# Designing a minibinder for a Thalassococcus acetyltransferase

The target is an acetyltransferase (GNAT) family protein from Thalassococcus.

Target sequence: MKQTCVDIAEEADLSAIAAMLATLNDLHARQIPSRFRSDVTVADLEGFLRDKLATGAQAVVYRTEGVARAYLLWLVDGRPGDVLRHPRKVATLDQIYVDPICRRRGVARRMIRFFEMQAQLAGCSEWVATHYAFNNASQSLLQGAGAASDFYRLAKRL

Starting binder sequence: VDEDEEEEELDASFKKLLKSIRDLNKEVSKLSNKKGFDKNLKKIRKSLARLESSIEDALKNKRLSEEFLRAAIYSFRKIAKEFEALQR

Backbone model:
């Protein structure tokens, strides 16, 4: 028996994705309040997501009983290169979140596999993701999916 | 359902998709011959060739899945929409 719970996001999923993004943003706002707003509404986030999708982002969902319980947002980022660098087509994994009730069931890995298929079909030679240093759960997930650290961004407050 | 029967259904679906890809490729070639060099048409031709090759490899190696079929159909629809936009 084959399962098809992982799929391309549809309009009906946006409200659930926005609620998950609100939860994700709250985690970041608690850790880095100087950078992340704590006054963002779900309606604001739906608009934000619509704008991302309208400008080329793509979303994967995992559904149970017709309800999105996890999502992955990504985009194709064409890097034209310069005198120093080769041109590359990169798939950027922008956001990933799994509702706690679905964790430890391989959902994130399944969504990443689907994303990798889409990225390969789009002609991407690699995918990249960035997470804040405090987010050990994201680091573990991405490394478990086969990603390796390739650069570090350091910041100093003035 | 029998694994062989499910694979046969996936195989047929991919072959149907492959036919659609090849049909679109013919339409893209007709426009390319009429217009000459076009950066956007070149990108579309590359995308179609990549998609065709990926499906052919999956068929040959029996590496078919419903997830891959859905991803491939979505990719084809995006390319077709891009081509349609160029004809306007």
């Amino acid at each position: 028996m084959k399962q098809t719970c992982v799929d391309i996001a549809e309009e009906a999923d946006l409200s659930a994705i926005a609620a998950m993004l609100a939860t994700l943003n709250d985690l970041h706002a608690r850790q880095i309040p100087s950078r992340f707003r704590s006054d963002v509404t779900v309606a604001d986030l739906e608009g934000f997501l619509r704008d991302k999708l309208a400008t080329g982002a793509q979303a994967v969902v995992y559904r149970t009983e017709g309800v999105a319980r996890a999502y992955l947002l990504w985009l194709v980022d064409g890097r034209p290169g310069d005198v120093l660098r080769h041109p590359r087509k990169v798939a950027t994994l922008d956001q990933i979140y799994v509702d706690p009730i679905c964790r430890r069931r391989g959902v994130a890995r399944r969504m990443i596999r689907f994303f990798e298929m889409q990225a390969q079909l789009a002609g991407c030679s690699e995918w990249v993701a960035t997470h804040y240093a405090f987010n050990n759960a994201s680091q573990s997930l991405l490394q478990g999916a086969g990603a390796a650290s390739d650069f570090y961004r350091l910041a100093k407050r003035l | 359902v029998d694994e062989d029967e499910e694979e046969e259904e996936l195989d047929a679906s991919f072959k149907k998709l492959l036919k659609s890809i090849r049909d679109l490729n013919k339409e893209v070639s007709k426009l390319s011959n009429k217009k000459g060099f076009d950066k956007n048409l070149k990108k579309i031709r590359k995308s179609l060739a990549r998609l065709e090759s990926s499906i052919e490899d999956a068929l040959k190696n029996k590496r078919l899945s419903e997830e891959f079929l859905r991803a491939a159909i979505y990719s084809f629809r995006k390319i077709a929409k891009e081509f349609e936009a160029l004809q306007r």

Every structure and outcome here is a computational prediction, and none has been measured in an experiment.

## Around target Leu121, and a binder loop

The first variant, Ser75Arg, is predicted to bind more weakly than the starting design. Ser75, on the binder's third helix, rests against target Leu121, and with arginine there the binder has no reliable placement. A long, charged side chain is probably hard to accommodate beside that leucine. The starting design remains the running best.

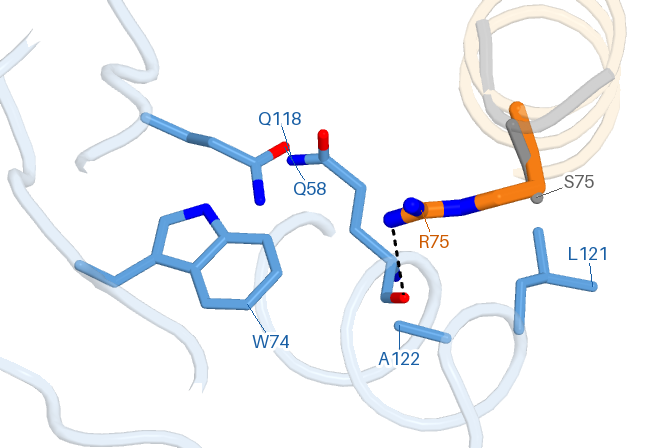
Ser75Arg is shown with target Gln118, Leu121 and Ala122, with the old side chain in gray, the new one in orange and target residues in blue. Each close-up shows one of several predicted models, with close polar atoms joined by dashes; the text follows the consensus of the predictions, so the two can differ.

With Ser54Met, on the binder's second helix, predicted binding tightens. Serine only grazes target Leu121, whereas methionine lies against both Leu121 and Gln120, plausibly covering nonpolar surface that serine cannot reach. Binder Arg50 now contacts Leu121 and hydrogen-bonds to its backbone, and binder Arg70 hydrogen-bonds to the backbone of target Val6, although binder Glu67 loses contact with target Met117. This variant becomes the running best.

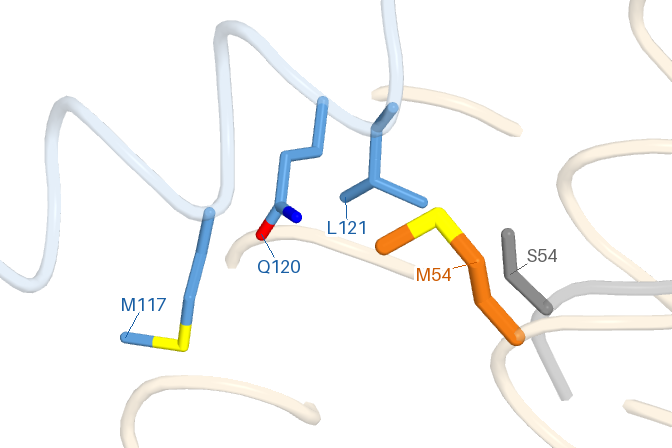
Ser54Met is shown with target Met117, Gln120 and Leu121.

Phe37Glu leaves predicted binding about the same. This binder loop position makes no lasting contact with the target as either residue, which may be why such a sharp change in chemistry matters so little. Phe37 stays.

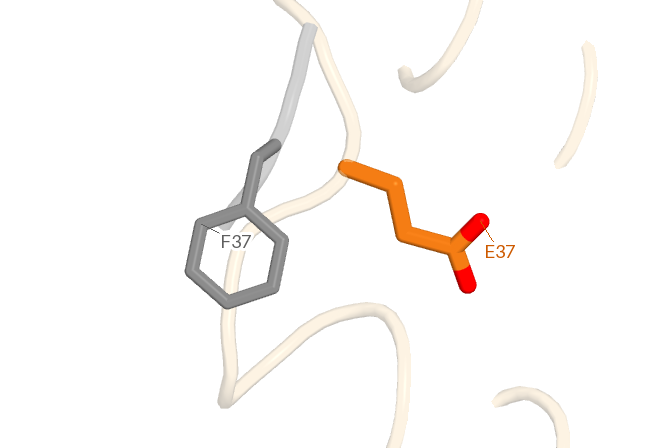
Phe37Glu is shown, with no target residue near enough to draw.

Val1Pro + Tyr74His + Ser75Val is predicted to bind more weakly and is set aside. Binder position 1, in a loop, stays clear of the target. On the third helix, His74 keeps tyrosine's contact with target Ile8 and adds a hydrogen bond to target Gln58, while Val75 meets target Leu121 as serine did. Binder Arg70 also reaches target Phe114. These contacts offer no obvious cause for the decline.

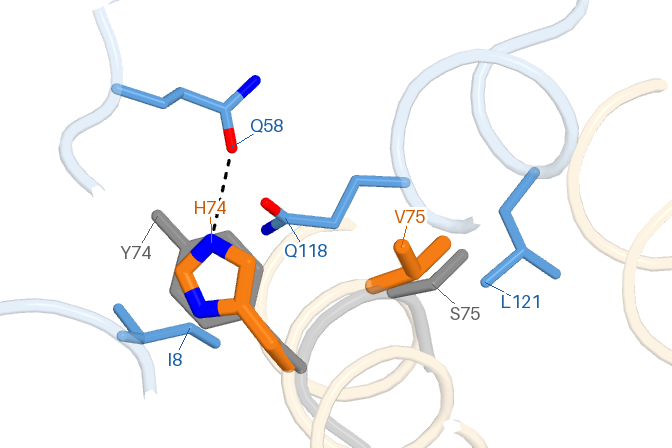
Tyr74His and Ser75Val are shown with target Ile8, Gln58, Gln118 and Leu121.

Ser75Val alone gives much weaker predicted binding, and the model can no longer place the binder with confidence. Valine might seem a natural partner for target Leu121, but its branched side chain is bulkier than serine, lacks a hydroxyl and is not especially comfortable in a helix. Any of these could contribute, though why the preceding combination suffers less is unclear. Ser75 is retained.

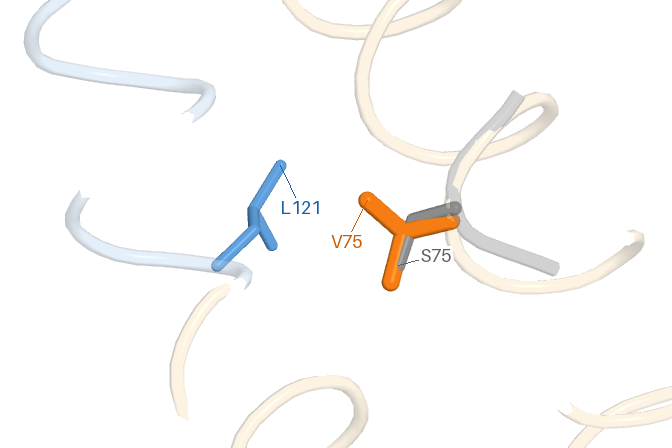
Ser75Val is shown beside target Leu121.

## Beside target Arg110 and Arg113

Glu67Arg is predicted to bind far more weakly than the running best. Glu67, on the binder's third helix, forms a salt bridge with target Arg110 and leans on Phe114. The arginine variant has no dependable bound arrangement, probably because reversing the charge turns attraction to Arg110 into repulsion. It is discarded.

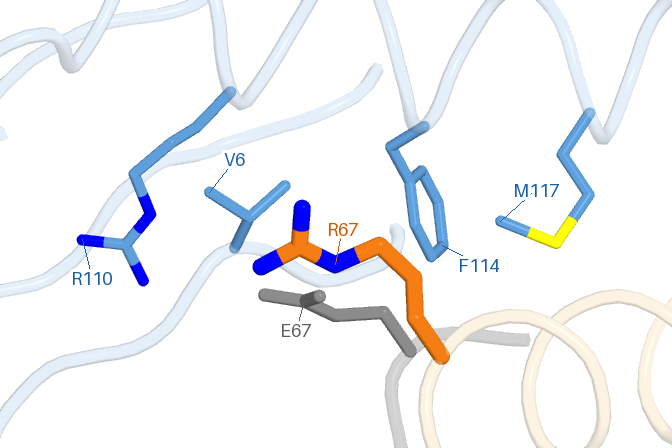
Glu67Arg is shown with target Val6, Arg110, Phe114 and Met117.

Next door, Phe68Asp also weakens predicted binding greatly and is dropped. The binder's phenylalanine covers target Met117 and Leu121, and with aspartate the position of the whole binder becomes uncertain. The likely cost is lost hydrophobic contact, which nothing in this variant replaces.

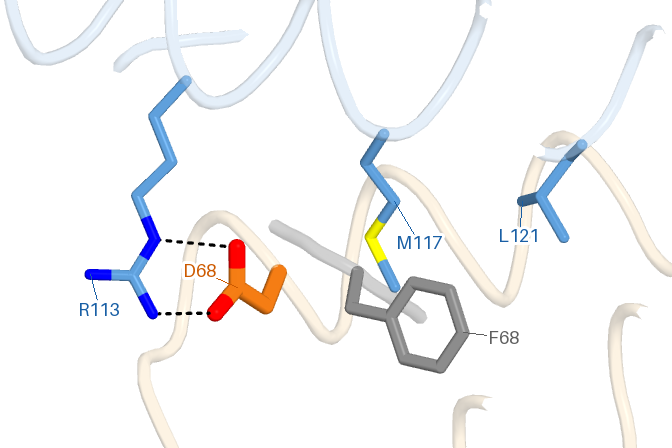
Phe68Asp is shown with target Arg113, Met117 and Leu121.

Ala58Leu + Glu67Asp + Phe68Asp is predicted to bind more tightly and becomes the running best. On the binder's second helix, Leu58 brushes target Arg113 and Met117, where alanine made no stable contact. Asp67 keeps the salt bridge to target Arg110 and trades contact with Phe114 for contact with Val6, including a hydrogen bond to its backbone. Asp68 gives up target Leu121, stays against Met117 and forms a salt bridge with Arg113.

The surroundings adjust too. Binder Leu51 now meets target Leu121, binder Met54 meets target Met117, and binder Arg70 meets target Cys5. Arg70 loses its salt bridge with target Asp7, and binder Ser75 leaves Leu121. One reading is that other side chains take over the phenylalanine's hydrophobic role, freeing position 68 to pair with a charge. No single substitution can take the credit, but the same Asp68 evidently fares very differently with different neighbours.

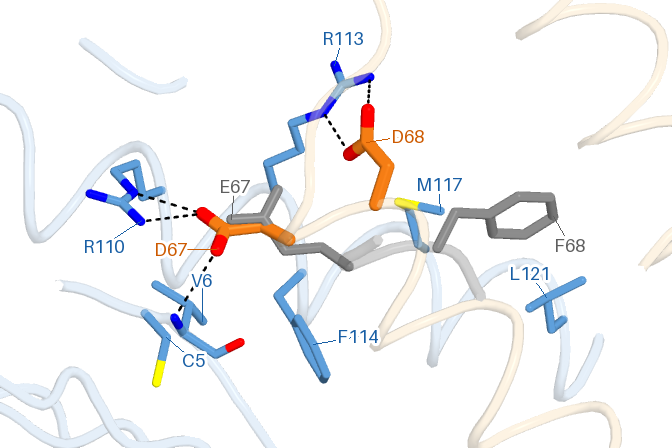
Glu67Asp and Phe68Asp are shown with target Val6, Arg110, Arg113, Phe114 and Met117.

## Across the target helix and its neighbouring strand

Predicted binding falls sharply with Met54Arg + Asp68Ser + Ala71Glu, which is not kept. In the running best, binder Met54 spans target Met117, Gln120 and Leu121, and binder Asp68 pairs with target Arg113. Ala71, on the binder's third helix, nestles against target Phe114 and Met117 while its backbone hydrogen-bonds to Gln118. The variant yields no trustworthy complex. It brings charges to largely nonpolar sites and removes a salt bridge, and these possible causes cannot be separated.

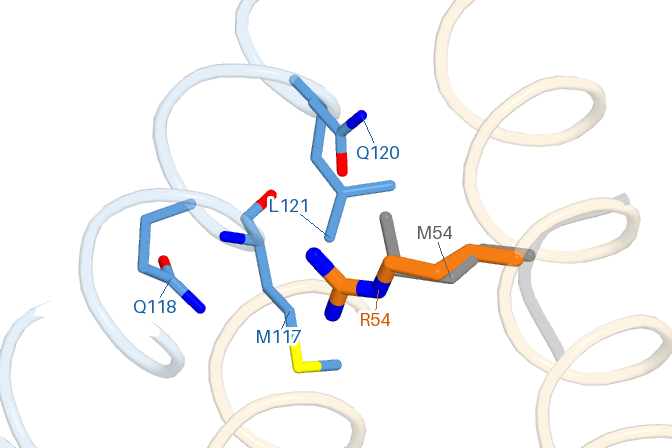
Met54Arg is shown with target Met117, Gln120 and Leu121, with the variant laid onto the earlier design's pose.

Tyr74His makes no appreciable difference to predicted binding, so Tyr74 stays. The binder's tyrosine touches target Ile8 and Gln118, whereas histidine keeps Ile8 and hydrogen-bonds to target Asp7. Binder Ser75 meanwhile loses its hydrogen bond to Gln118. Either ring seems adequate against Ile8, and the polar changes may cancel.

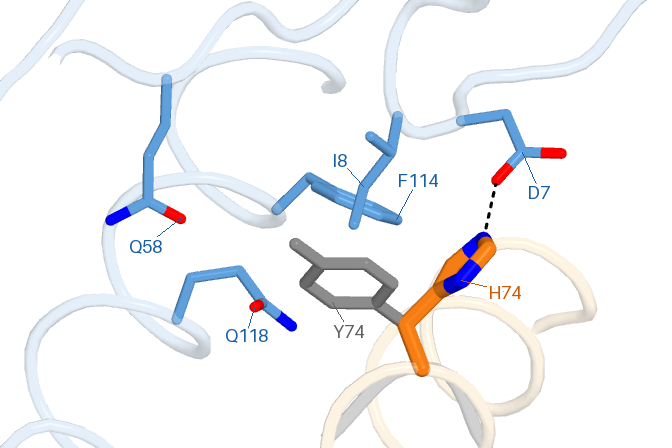
Tyr74His is shown with target Asp7, Ile8 and Gln118.

Asp68Val is predicted to bind much more weakly and is rejected. Valine touches target Arg113 and Met117 but cannot form aspartate's salt bridge with the arginine. A new hydrogen bond from the backbone of binder Arg63 to Arg113 apparently fails to compensate. With these neighbours, the negative charge seems to matter.

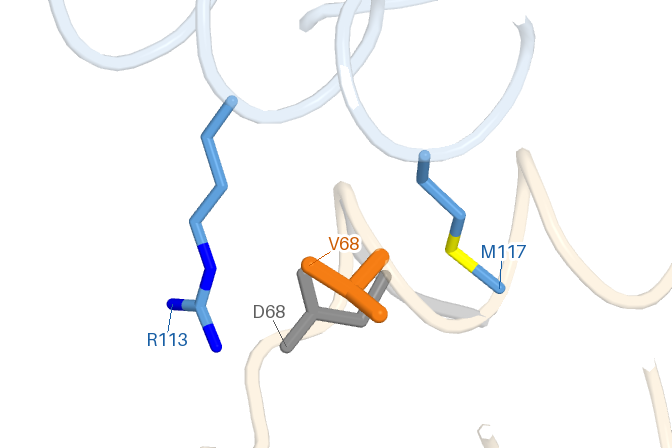
Asp68Val is shown with target Arg113 and Met117.

With Ile44Ala, predicted binding is essentially unchanged. The position lies on the binder's second helix, but neither residue has a persistent contact with the target, so there is little at the interface to lose. The running best keeps Ile44.

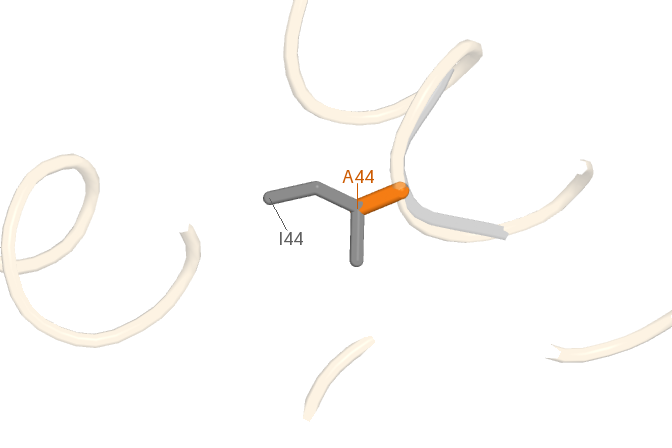
Ile44Ala is shown, with no target residue within drawing range.

Met54Leu + Asp68Val + Ala71Leu is predicted to bind about as tightly as the running best and does not replace it. Binder Leu54 keeps target Gln120 and Leu121 but loses Met117. Binder Val68 touches Met117, again without the salt bridge to Arg113. Binder Leu71 lies against target Phe114, Met117 and Gln118, without alanine's backbone hydrogen bond. Binder Arg63 again hydrogen-bonds to Arg113 through its backbone, and binder Arg70 moves away from target Cys5 and the like-charged Arg110 to form a salt bridge with Asp7.

Since Asp68Val alone is so costly in the predictions, the leucines appear to offset it, singly or together. Added hydrophobic contact at position 71 is one possible explanation.

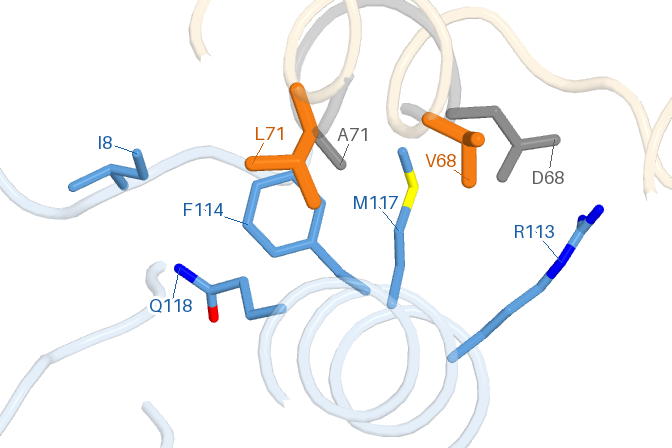
Ala71Leu and Asp68Val are shown with target Arg113, Phe114, Met117 and Gln118.

For Leu51Arg + Asp68Asn + Arg70Met, the prediction is far weaker binding, and the running best stands. Leu51, on the binder's second helix, had covered target Leu121, and Asp68 had paired with target Arg113. Arg70, on the third helix, had lain along target Cys5 and Asp7 and hydrogen-bonded to the Val6 backbone, though close to the positive Arg110. No credible placement emerges for the variant. A charge beside Leu121, a neutralised position 68 and the loss of arginine's hydrogen bonding could each contribute.

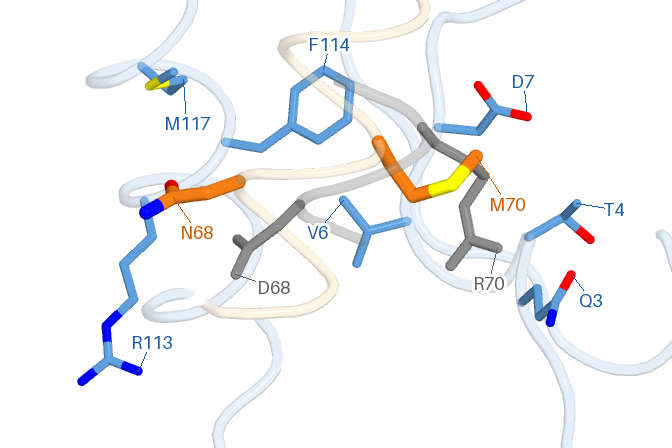
Arg70Met and Asp68Asn are shown with target Val6, Asp7, Arg113 and Met117.

Ala71Tyr is predicted to bind more weakly and is not adopted. The tyrosine reaches target Ile8 and Leu121 as well as Phe114, Met117 and Gln118, but alanine's backbone hydrogen bond to Gln118 disappears. Binder Asp67 gains contact with Phe114, and binder Arg63 and Arg70 rearrange as they do in the Leu71 variant. Touching more of the target does not guarantee a better fit: the rigid ring may be too bulky for a site where leucine is tolerated in combination.

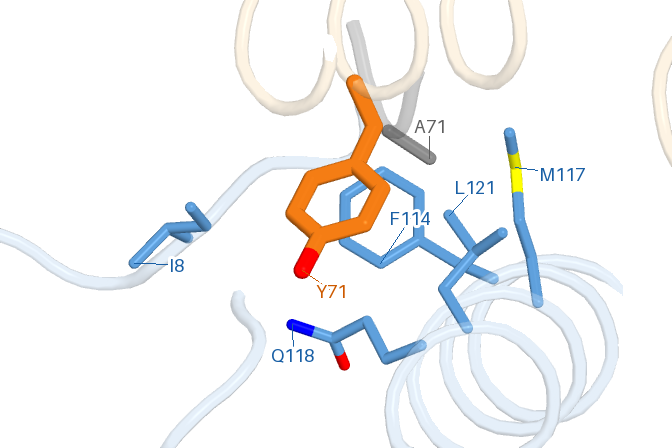
Ala71Tyr is shown with target Ile8, Phe114, Met117, Gln118 and Leu121.

Ala72Val, one step along the binder's third helix, is predicted to bind more tightly and becomes the running best. Alanine has no consistent contact with the target, while valine just reaches target Met117. A little more nonpolar bulk may fill out the edge of this patch, although so light a contact explains the gain only in part.

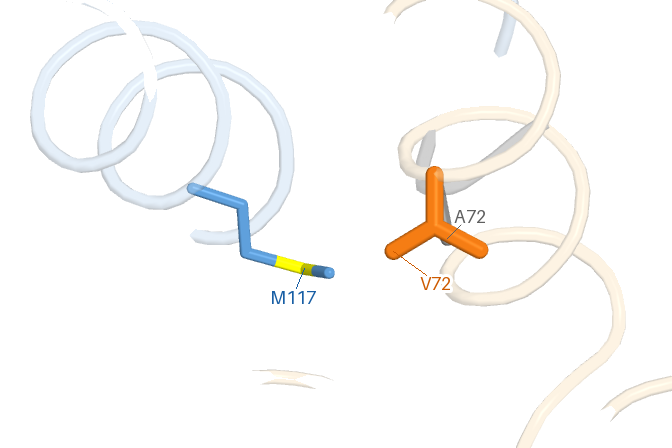
Ala72Val is shown beside target Met117.

Tyr74His, now alongside Val72, again leaves predicted binding about where it was. Histidine preserves tyrosine's contact with target Ile8 and hydrogen-bonds to Asp7. Binder Arg50 gains a hydrogen bond to the backbone of target Leu121, while binder Ser75 loses its bond to target Gln118. The exchange looks even, and Tyr74 is kept.

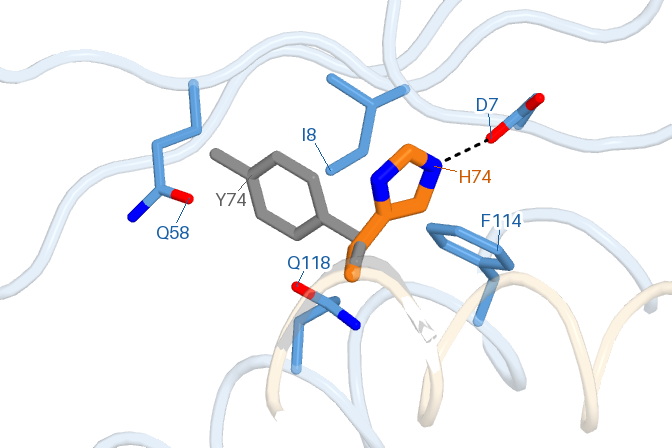
Tyr74His is shown with target Asp7, Ile8, Phe114 and Gln118.

## The whole interface

The best design overall carries Ser54Met + Ala58Leu + Glu67Asp + Phe68Asp + Ala72Val. It is predicted to bind far more tightly than the starting design, with a confidently modelled interface.

Final binder sequence: VDEDEEEEELDASFKKLLKSIRDLNKEVSKLSNKKGFDKNLKKIRKSLARLESMIEDLLKNKRLSEDDLRAVIYSFRKIAKEFEALQR

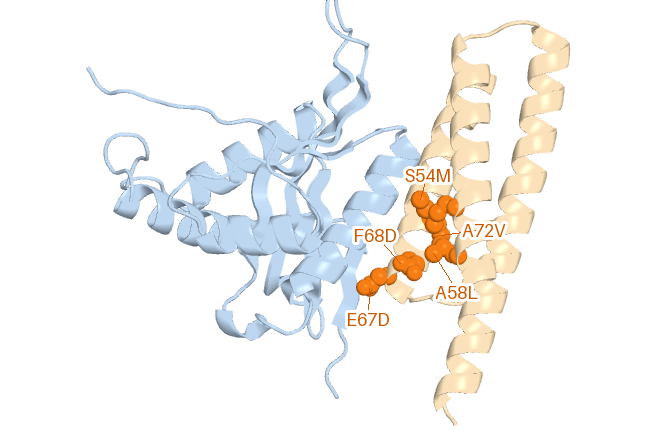
The final complex is shown with the target in pale blue, the binder in pale orange and the side chains that differ from the start as orange spheres.

Against target Phe114, Met117 and Leu121, the predictions favor nonpolar binder side chains of suitable size: Leu51, Met54 and a compact Ala71, with Val72 at the edge. Leu58 accompanies these, though it is never tested alone. Binder Arg50 lies against target Leu121 and Gly123, and the small, polar Ser75 hydrogen-bonds to target Gln118.

Facing target Arg110 and Arg113, they favor acidic residues at binder positions 67 and 68. Position 68 depends on its neighbours: aspartate is favored when it arrives with Leu58 and Asp67, and valine breaks even only with Leu54 and Leu71. Along the target strand, binder Asp67 and Arg70 hydrogen-bond to the Val6 backbone, and either tyrosine or histidine at binder position 74 serves against Ile8.

The predictions argue against arginine at binder position 67, arginine or valine at 75, tyrosine at 71, and removing either the ring or the charge at 68 without supporting changes. Charges at 51, 54 and 71 also look unfavorable, though that evidence comes only from combined substitutions.